Changing a nanobody against a tail tape measure protein

The target is the tail tape measure protein of Mycobacteroides abscessus: MAVELASGYVSATVRFDGVNKGISKLFDNVQRQAVSAGRKTGSAYAKALADEAKAAEQQVKKLTDAVVKSRDKEADQAGKLKVILEKLNEAREAGTKGSKLTALSEAHASAMRKQQAAASELAKDLDAVARAQKRASDAQSAIDKSSKPIRNQVSKLLSG

The starting binder is this nanobody, numbered sequentially: QVQLQESGGGLVQAGGSLRLSCAASEHTVGIYAMGWFRQAPGKEREFVAAISLRLGDTYYADSVKGRFTISRDNAKRTQYLQMSSLKPEDTAVYYCAAANNVFIDTRPEAYKYWGQGTQVTVSS

This is the structural model for those sequences.
């Protein structure tokens, strides 16, 4: 098998060993560099796309879990607010006055603040999930715009 | 671009069953919900069923509750609509759809990817 190096036109032209020996090394080096550069460039780009897609998917998973928790908390606080409001209304209809009415009014105000805080946290978590979903969608769009060999490499990386 | 392909449609007698399948063309990122819609001649596309792939929740139109079941085979990237107790009113073209949102939405505009549709005909 003939082994020839082509990279010598850039690097090895200043190294005149034996004519046949030097030329053979030059072609081998250029061939290895071309294969490495091509494989490295394509593989590095495919890996970058796959890494971004994986990161986006992991972020969606994490933030979806957070939404479940903040949604459950918000529902719990909304239920507690409803109960205390019912008690306050019953007391008002019964003509309750003095320290008992004051305590119920303070409990209602406290439940209002807790429900508002839980609703605010849920809204923040929903916004974070929406941003993570867009990040994942953008990653897929970048994959769709890449060449078929790159898409195939990305698909293998995501499947593994 | 993601391609969705439905299969399993056909002609069936009232009271019968069919199982529709929806397959994605390749591994994809950013699909978090799958839905089924249907459209009868002269009518608007209507929601049938959906599943959240992250949450596992399912949701059904009132007209199909108890008769249809949506499910997923994760290993095959395939979603199924098992249709039972079929009625002539179920006759339509059935479309598979996929969405980027983890929460189920019944509006067609919330779905980014669509299949070509498969005909289901239920005879009396």
């Amino acid at each position: 098998m003939a082994v020839e190096l082509a990279s010598g036109y850039v690097s090895a032209t200043v190294r005149f060993d034996g004519v046949n020996k030097g030329i053979s090394k030059l072609f081998d080096n250029v061939q290895r560099q071309a294969v490495s550069a091509g494989r490295k460039t394509g593989s590095a780009y495919a890996k970058a796309l796959a890494d971004e897609a994986k990161a986006a998917e992991q972020q969606v998973k994490k933030l979806t879990d957070a939404v479940v928790k903040s949604r459950d908390k918000e529902a719990d606080q909304a239920g507690k607010l409803k109960v205390i409001l019912e008690k306050l209304n019953e007391a008002r209809e019964a003509g309750t006055k003095g320290s008992k009415l004051t305590a119920l009014s303070e409990a209602h105000a406290s439940a209002m603040r807790k429900q508002q805080a839980a609703a605010s946290e849920l809204a923040k978590d929903l916004d974070a999930v929406a941003r993570a979903q867009k990040r994942a969608s953008d990653a897929q769009s970048a994959i769709d715009k890449s060449s078929k060999p790159i898409r195939n490499q990305v698909s293998k990386l995501l499947s593994g | 671009q993601v391609q969705l392909q439905e299969s399993g449609g056909g002609l069936v007698q009232a009271g019968g069953s069919l199982r529709l399948s929806c397959a994605a063309s390749e591994h994809t990122v950013g699909i978090y919900a799958m839905g089924w819609f249907r459209q009868a001649p002269g009518k608007e596309r209507e929601f049938v069923a959906a599943i959240s792939l992250r949450l596992g929740d399912t949701y059904y139109a009132d007209s199909v509750k108890g008769r249809f079941t949506i499910s997923r085979d994760n290993a095959k990237r395939t979603q199924y609509l098992q249709m039972s107790s079929l009625k002539p009113e179920d006759t339509a073209v059935y479309y598979c759809a996929a969405a980027n949102n983890v929460f189920i939405d019944t509006r067609p505009e919330a779905y980014k990817y669509w299949g070509q549709g498969t005909q289901v005909t239920v005879s009396s």

All structures and binding outcomes here are computed predictions, not laboratory measurements.

Step 1. What happens if the starting binder, our first reference, changes Val29 to Ala and Phe103 to Lys? Prediction: computed binding goes down sharply. Val29 lies against target Ala53, Glu57 and Ala136, and Phe103 against Val67 and Leu126. The variant cannot be placed reliably, perhaps because one change shrinks a packing side chain and the other brings charge to a hydrophobic patch.

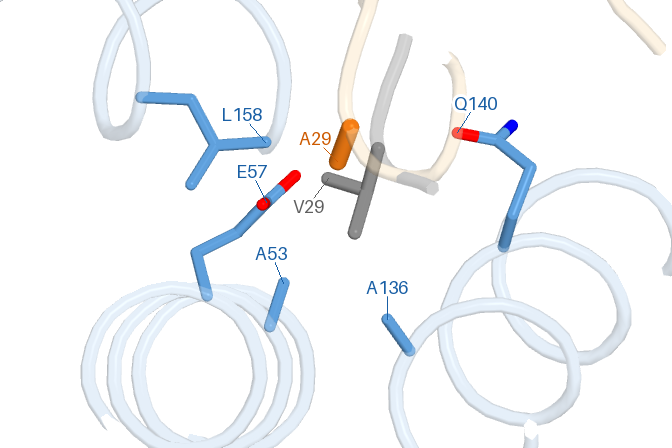
Val29 (gray) to Ala (orange), overlaid on the reference pose, with target Ala53, Glu57, Ala136 and Gln140 in blue. Only one of the repeated predictions is pictured each time, with dashes for its possible hydrogen bonds; the description keeps to bonds found in a majority of the models.

Step 2. How about Tyr32 to His with Tyr113 to Trp? Prediction: modelled affinity rises, and this becomes the reference. His32 keeps the hydrogen bond to target Glu57 but leaves Gln133 and Ala136, while binder Asn100 gains a bond to the Gln133 backbone. The smaller ring may make room for it. Trp113, like the tyrosine, only grazes target Gln140.

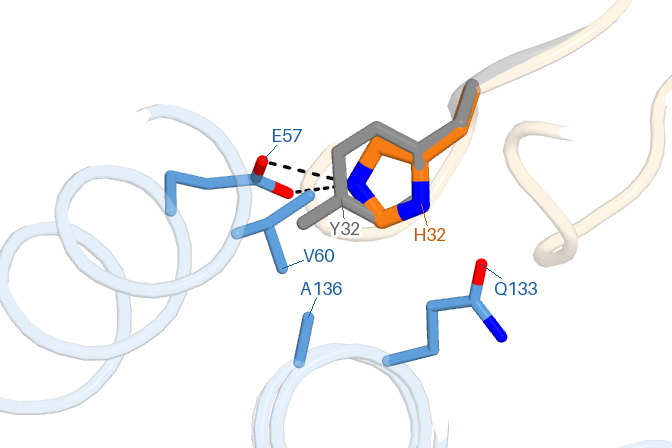
Tyr32 to His, with the old binder overlaid on the new pose, beside target Glu57, Val60, Gln133 and Ala136.

Step 3. What follows from Asn100 to Ser and Asn101 to Thr? Prediction: the computed effect is negative. Thr101 settles against target Gln133, but Ser100, possibly too short, loses the bond to that residue's backbone. The binder shifts, and a new salt bridge from its Glu26 to target Arg151 apparently does not compensate.

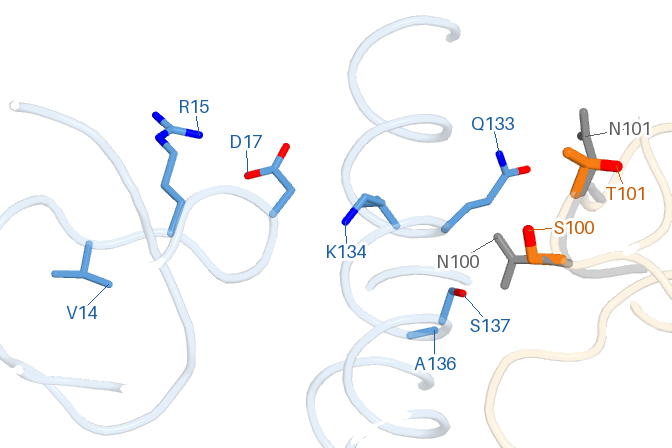
Asn100 to Ser and Asn101 to Thr, near target Gln133 and Ser137.

Step 4. Do Ile104 to Asn and Thr106 to Leu matter? Prediction: expected affinity falls steeply. Neither original residue has a consistent target contact, and the variant has no dependable pose, so the contacts offer no explanation.

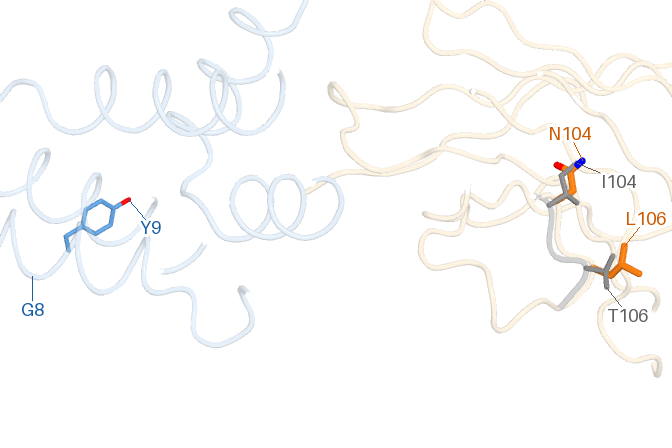
Ile104 to Asn and Thr106 to Leu, with target Gly8 and Tyr9.

Step 5. What about Gly30 to Ser with Tyr59 to Arg? Prediction: computed binding stays about level, and the reference stands. Ser30 meets target Ser137 and Gln140. Binder positions 30 and 32 lose their hydrogen bonds to target Glu57, and Asn100 leaves target Gln133, but binder His27 now bonds to Glu57, suggesting a trade. Position 59 makes no lasting contact either way.

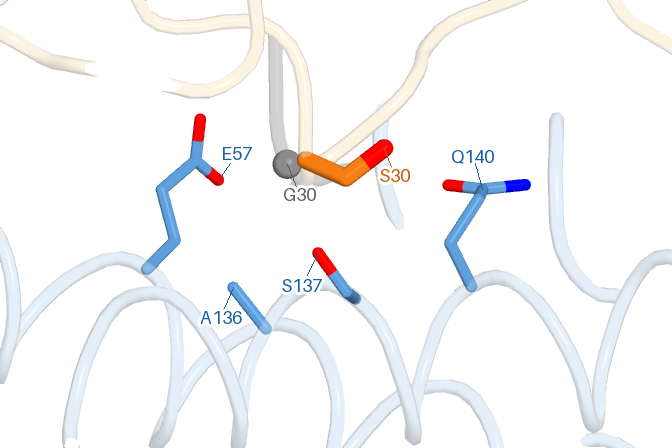
Gly30 to Ser, with target Glu57, Ser137 and Gln140.

Step 6. How does the binder fare with Arg54 to Tyr and Asp57 to Glu? Prediction: the modelled effect is positive, and both changes join the reference. Tyr54 replaces a salt bridge to target Glu57 with a hydrogen bond and adds Val60 to its contacts with Lys61 and Thr64. The binder's own Glu57 forms a salt bridge with target Arg71, which the shorter aspartate hardly reaches.

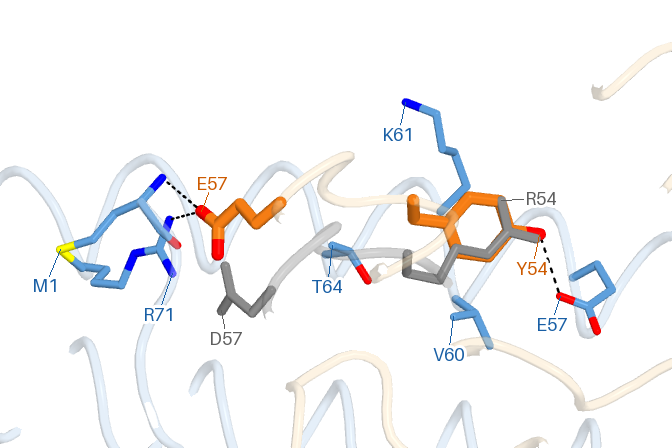
Arg54 to Tyr and Asp57 to Glu, with target Glu57, Val60, Lys61, Thr64 and Arg71.

Step 7. What do Glu26 to Tyr and Phe103 to Tyr bring? Prediction: computed binding goes down. Tyr26 trades a faint touch on target Arg151 for a hydrogen bond to Asp144, and Tyr103 still rests on target Val67 and Leu126. A hydroxyl may suit that oily patch poorly, but the contacts show no clear cause.

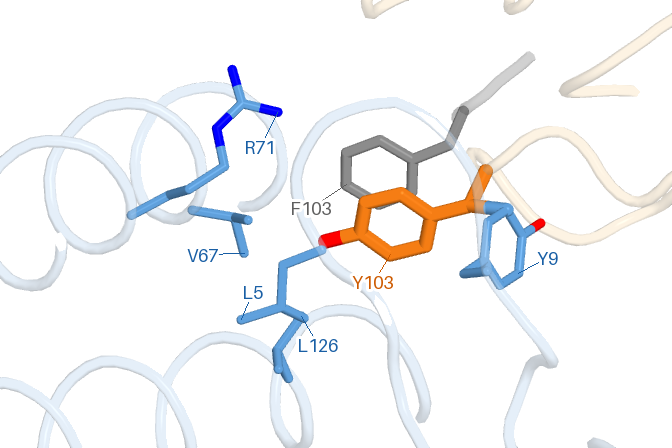
Phe103 to Tyr, beside target Val67, Arg71 and Leu126.

Step 8. And His27 to Leu with Tyr59 to Lys? Prediction: modelled affinity is essentially unchanged, so neither is kept. Leu27 retains the contact with target Leu158 and adds Ser155, while Lys59, like the tyrosine, finds no regular partner.

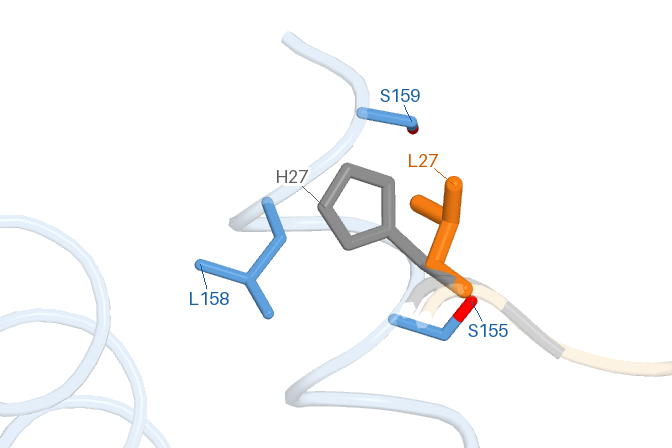
His27 to Leu, with target Ser155, Leu158 and Ser159.

Step 9. Where do Gly30 to Glu and Phe103 to Arg lead? Prediction: the computed effect is strongly negative. No trustworthy pose emerges. In the reference, the Gly30 backbone bonds to target Glu57, which could repel a glutamate, and arginine would put a charge where Phe103 meets target Val67 and Leu126.

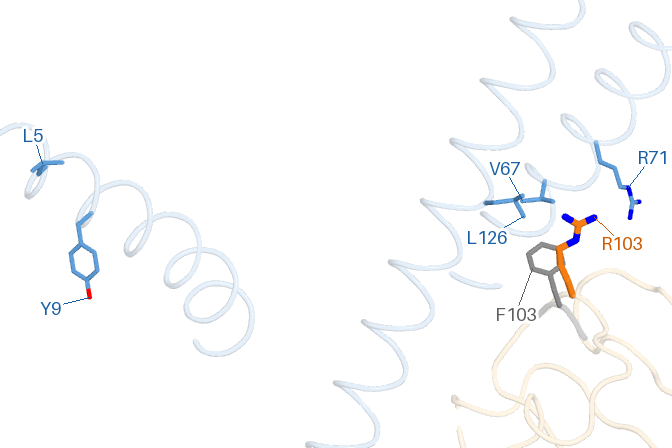
Phe103 to Arg, near target Val67, Arg71 and Leu126.

Step 10. What comes of Tyr54 to Phe and Asn101 to Gly? Prediction: expected affinity falls a long way. Lacking the hydroxyl, Phe54 cannot bond to target Glu57; it also leaves Thr64, and the binder moves. Position 101 only brushes target Gln133 in either form, though glycine may loosen its loop, CDR3.

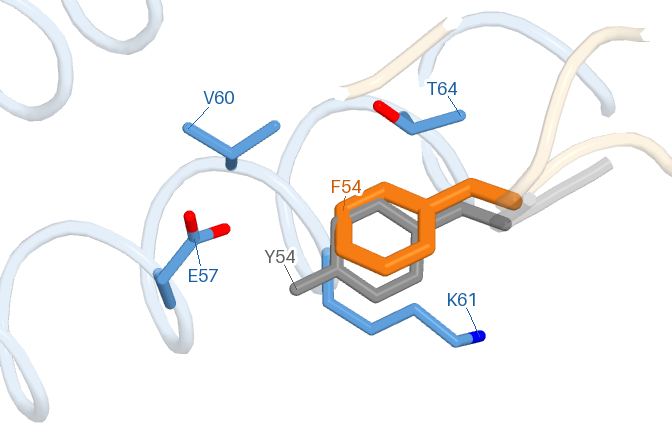
Tyr54 to Phe, with target Glu57, Val60, Lys61 and Thr64.

Step 11. What if we change His32 to Tyr and Asn100 to Gln? Prediction: modelled affinity falls. Tyr32 reaches target Ala136 but makes no bond to Glu57. The longer Gln100 bonds to target Ser137 instead of the Gln133 backbone, and binder Val102 loses its packing on Gln133. The original partners seem preferable.

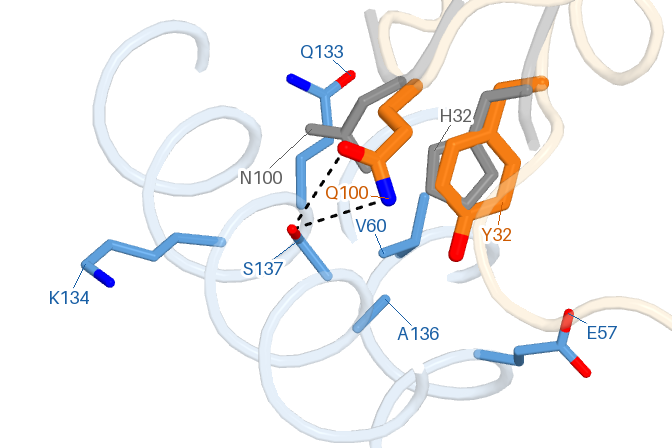
His32 to Tyr and Asn100 to Gln, with target Glu57, Gln133, Ala136 and Ser137.

Step 12. How do Gly30 to Arg and Arg107 to Asn play out? Prediction: computed binding goes far down. Arg30 gains a salt bridge to target Asp144, but the binder is displaced, losing the bonds from positions 30 and 32 to target Glu57 and from Asn100 to target Gln133. Those losses probably outweigh the bridge, although position 107, without steady target contact, could contribute indirectly.

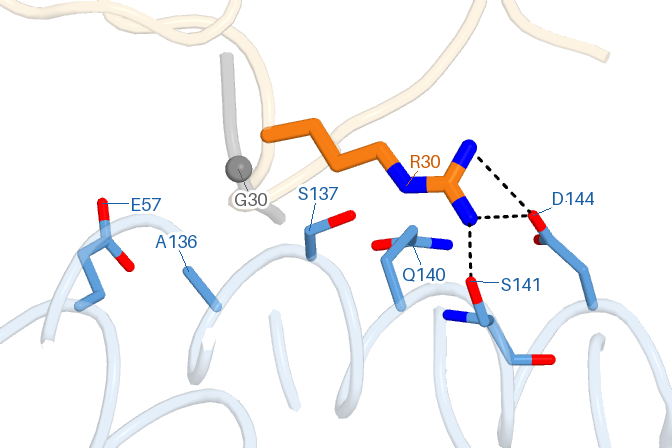
Gly30 to Arg, with target Glu57, Gln140 and Asp144.

Step 13. What should we expect from Val29 to Ser and Val102 to His? Prediction: a large fall in modelled affinity. The variant has no reliable placement. Serine may weaken the packing against target Ala53, Glu57, Ala136 and Gln140, and histidine may be too bulky where Val102 meets target Gln133.

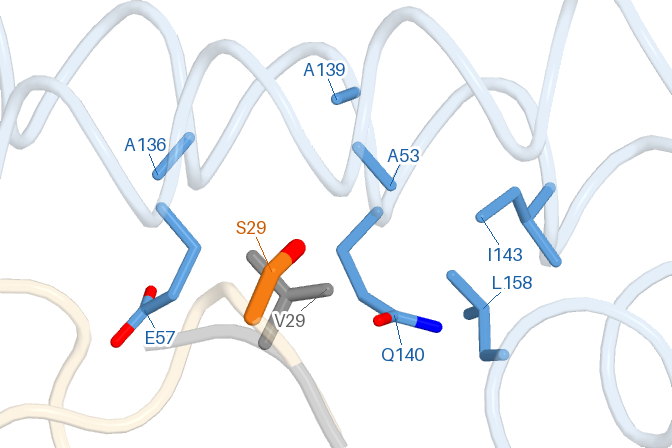
Val29 to Ser, among target Ala53, Glu57, Ala136 and Gln140.

Step 14. How do His32 to Trp and Tyr54 to Ala compare with the reference? Prediction: the computed effect is negative. Trp32 lies against target Glu57, Val60 and Lys61, while Ala54 keeps only target Thr64. Both positions, along with binder Gly30, lose their hydrogen bonds to target Glu57, and a replacement from binder His27 seems insufficient.

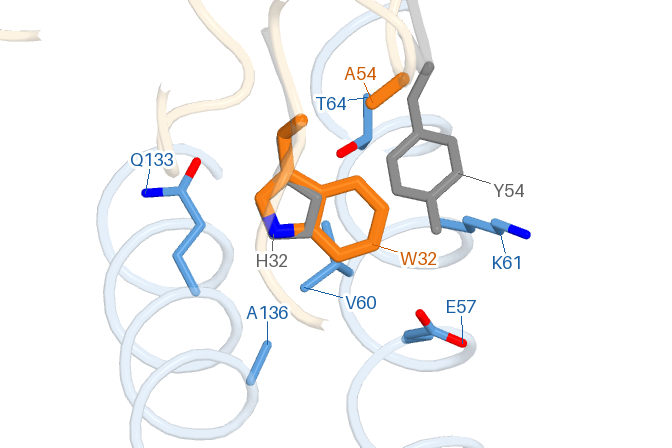
His32 to Trp and Tyr54 to Ala, with target Glu57, Val60, Lys61 and Thr64.

Step 15. What results from Leu55 to Ala and Phe103 to Leu? Prediction: computed binding goes up, giving a new reference. Ala55 only skims target Thr64 and Val68, and Leu103 sits lightly by target Val67 and Leu126. Elsewhere, binder Glu26 gains a salt bridge to target Arg151 and a backbone bond to Ser155, while binder His27 and Val29 shed some packing. Smaller side chains may allow this adjustment; the local contacts alone do not explain the gain.

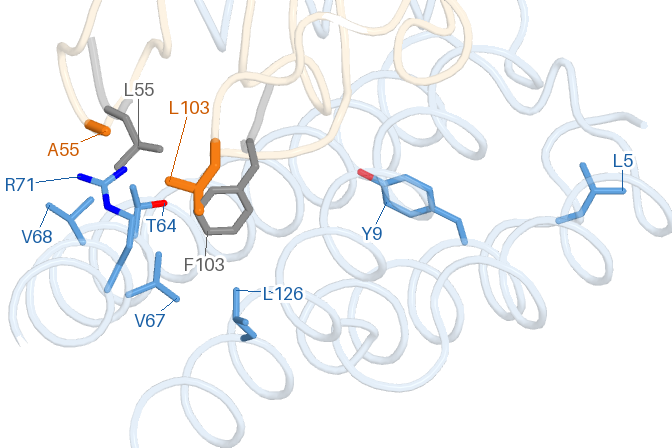
Leu55 to Ala and Phe103 to Leu, with target Thr64, Val67, Val68, Arg71 and Leu126.

Step 16. What do Asn100 to Ser and Val102 to Ile do? Prediction: expected affinity falls sharply. Ile102 adds target Val67, but Ser100 stops packing on target Gln133, bonding to it through its own backbone instead. The pose shifts and binder Glu26 loses its bridge to target Arg151, which may account for part of the cost.

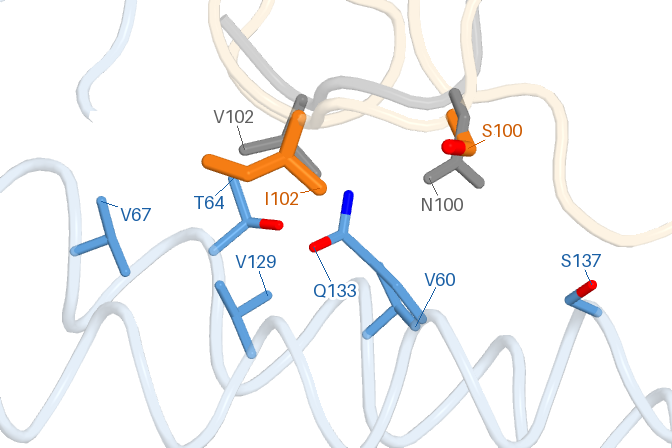
Asn100 to Ser and Val102 to Ile, with target Thr64, Val67, Val129 and Gln133.

The best design is that of step 15, with predicted binding far above the start. It carries Tyr32 to His, Arg54 to Tyr, Leu55 to Ala, Asp57 to Glu, Phe103 to Leu and Tyr113 to Trp.

Its sequence is: QVQLQESGGGLVQAGGSLRLSCAASEHTVGIHAMGWFRQAPGKEREFVAAISLYAGETYYADSVKGRFTISRDNAKRTQYLQMSSLKPEDTAVYYCAAANNVLIDTRPEAYKWWGQGTQVTVSS

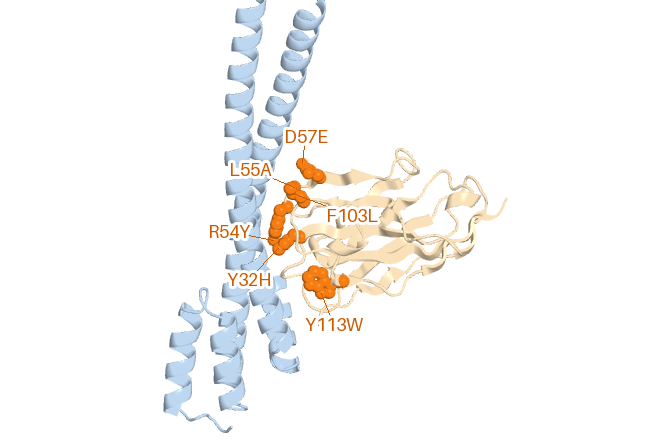
The final complex, with the target pale blue, the binder pale orange and the changed side chains as orange spheres.

What, then, does this target want? Every change comes paired, so single-position lessons are inferences. The predictions favor hydrogen bonds around two residues on the target's helices: Glu57, held by the binder's Gly30 backbone, His32 and Tyr54, and Gln133, held by binder Asn100, Asn101 and the Val102 backbone. They also favor compact valines at binder positions 29 and 102, a small residue at 55 together with a nonpolar one at 103, and glutamates at 26 and 57 facing target Arg151 and Arg71.

The designs to avoid, by these predictions, put charge at binder position 30 or 103, make 29 and 102 polar, replace Asn100 or give up the Tyr54 hydroxyl. Binder Ile104 and Thr106 are also best left alone, even though neither steadily touches the target.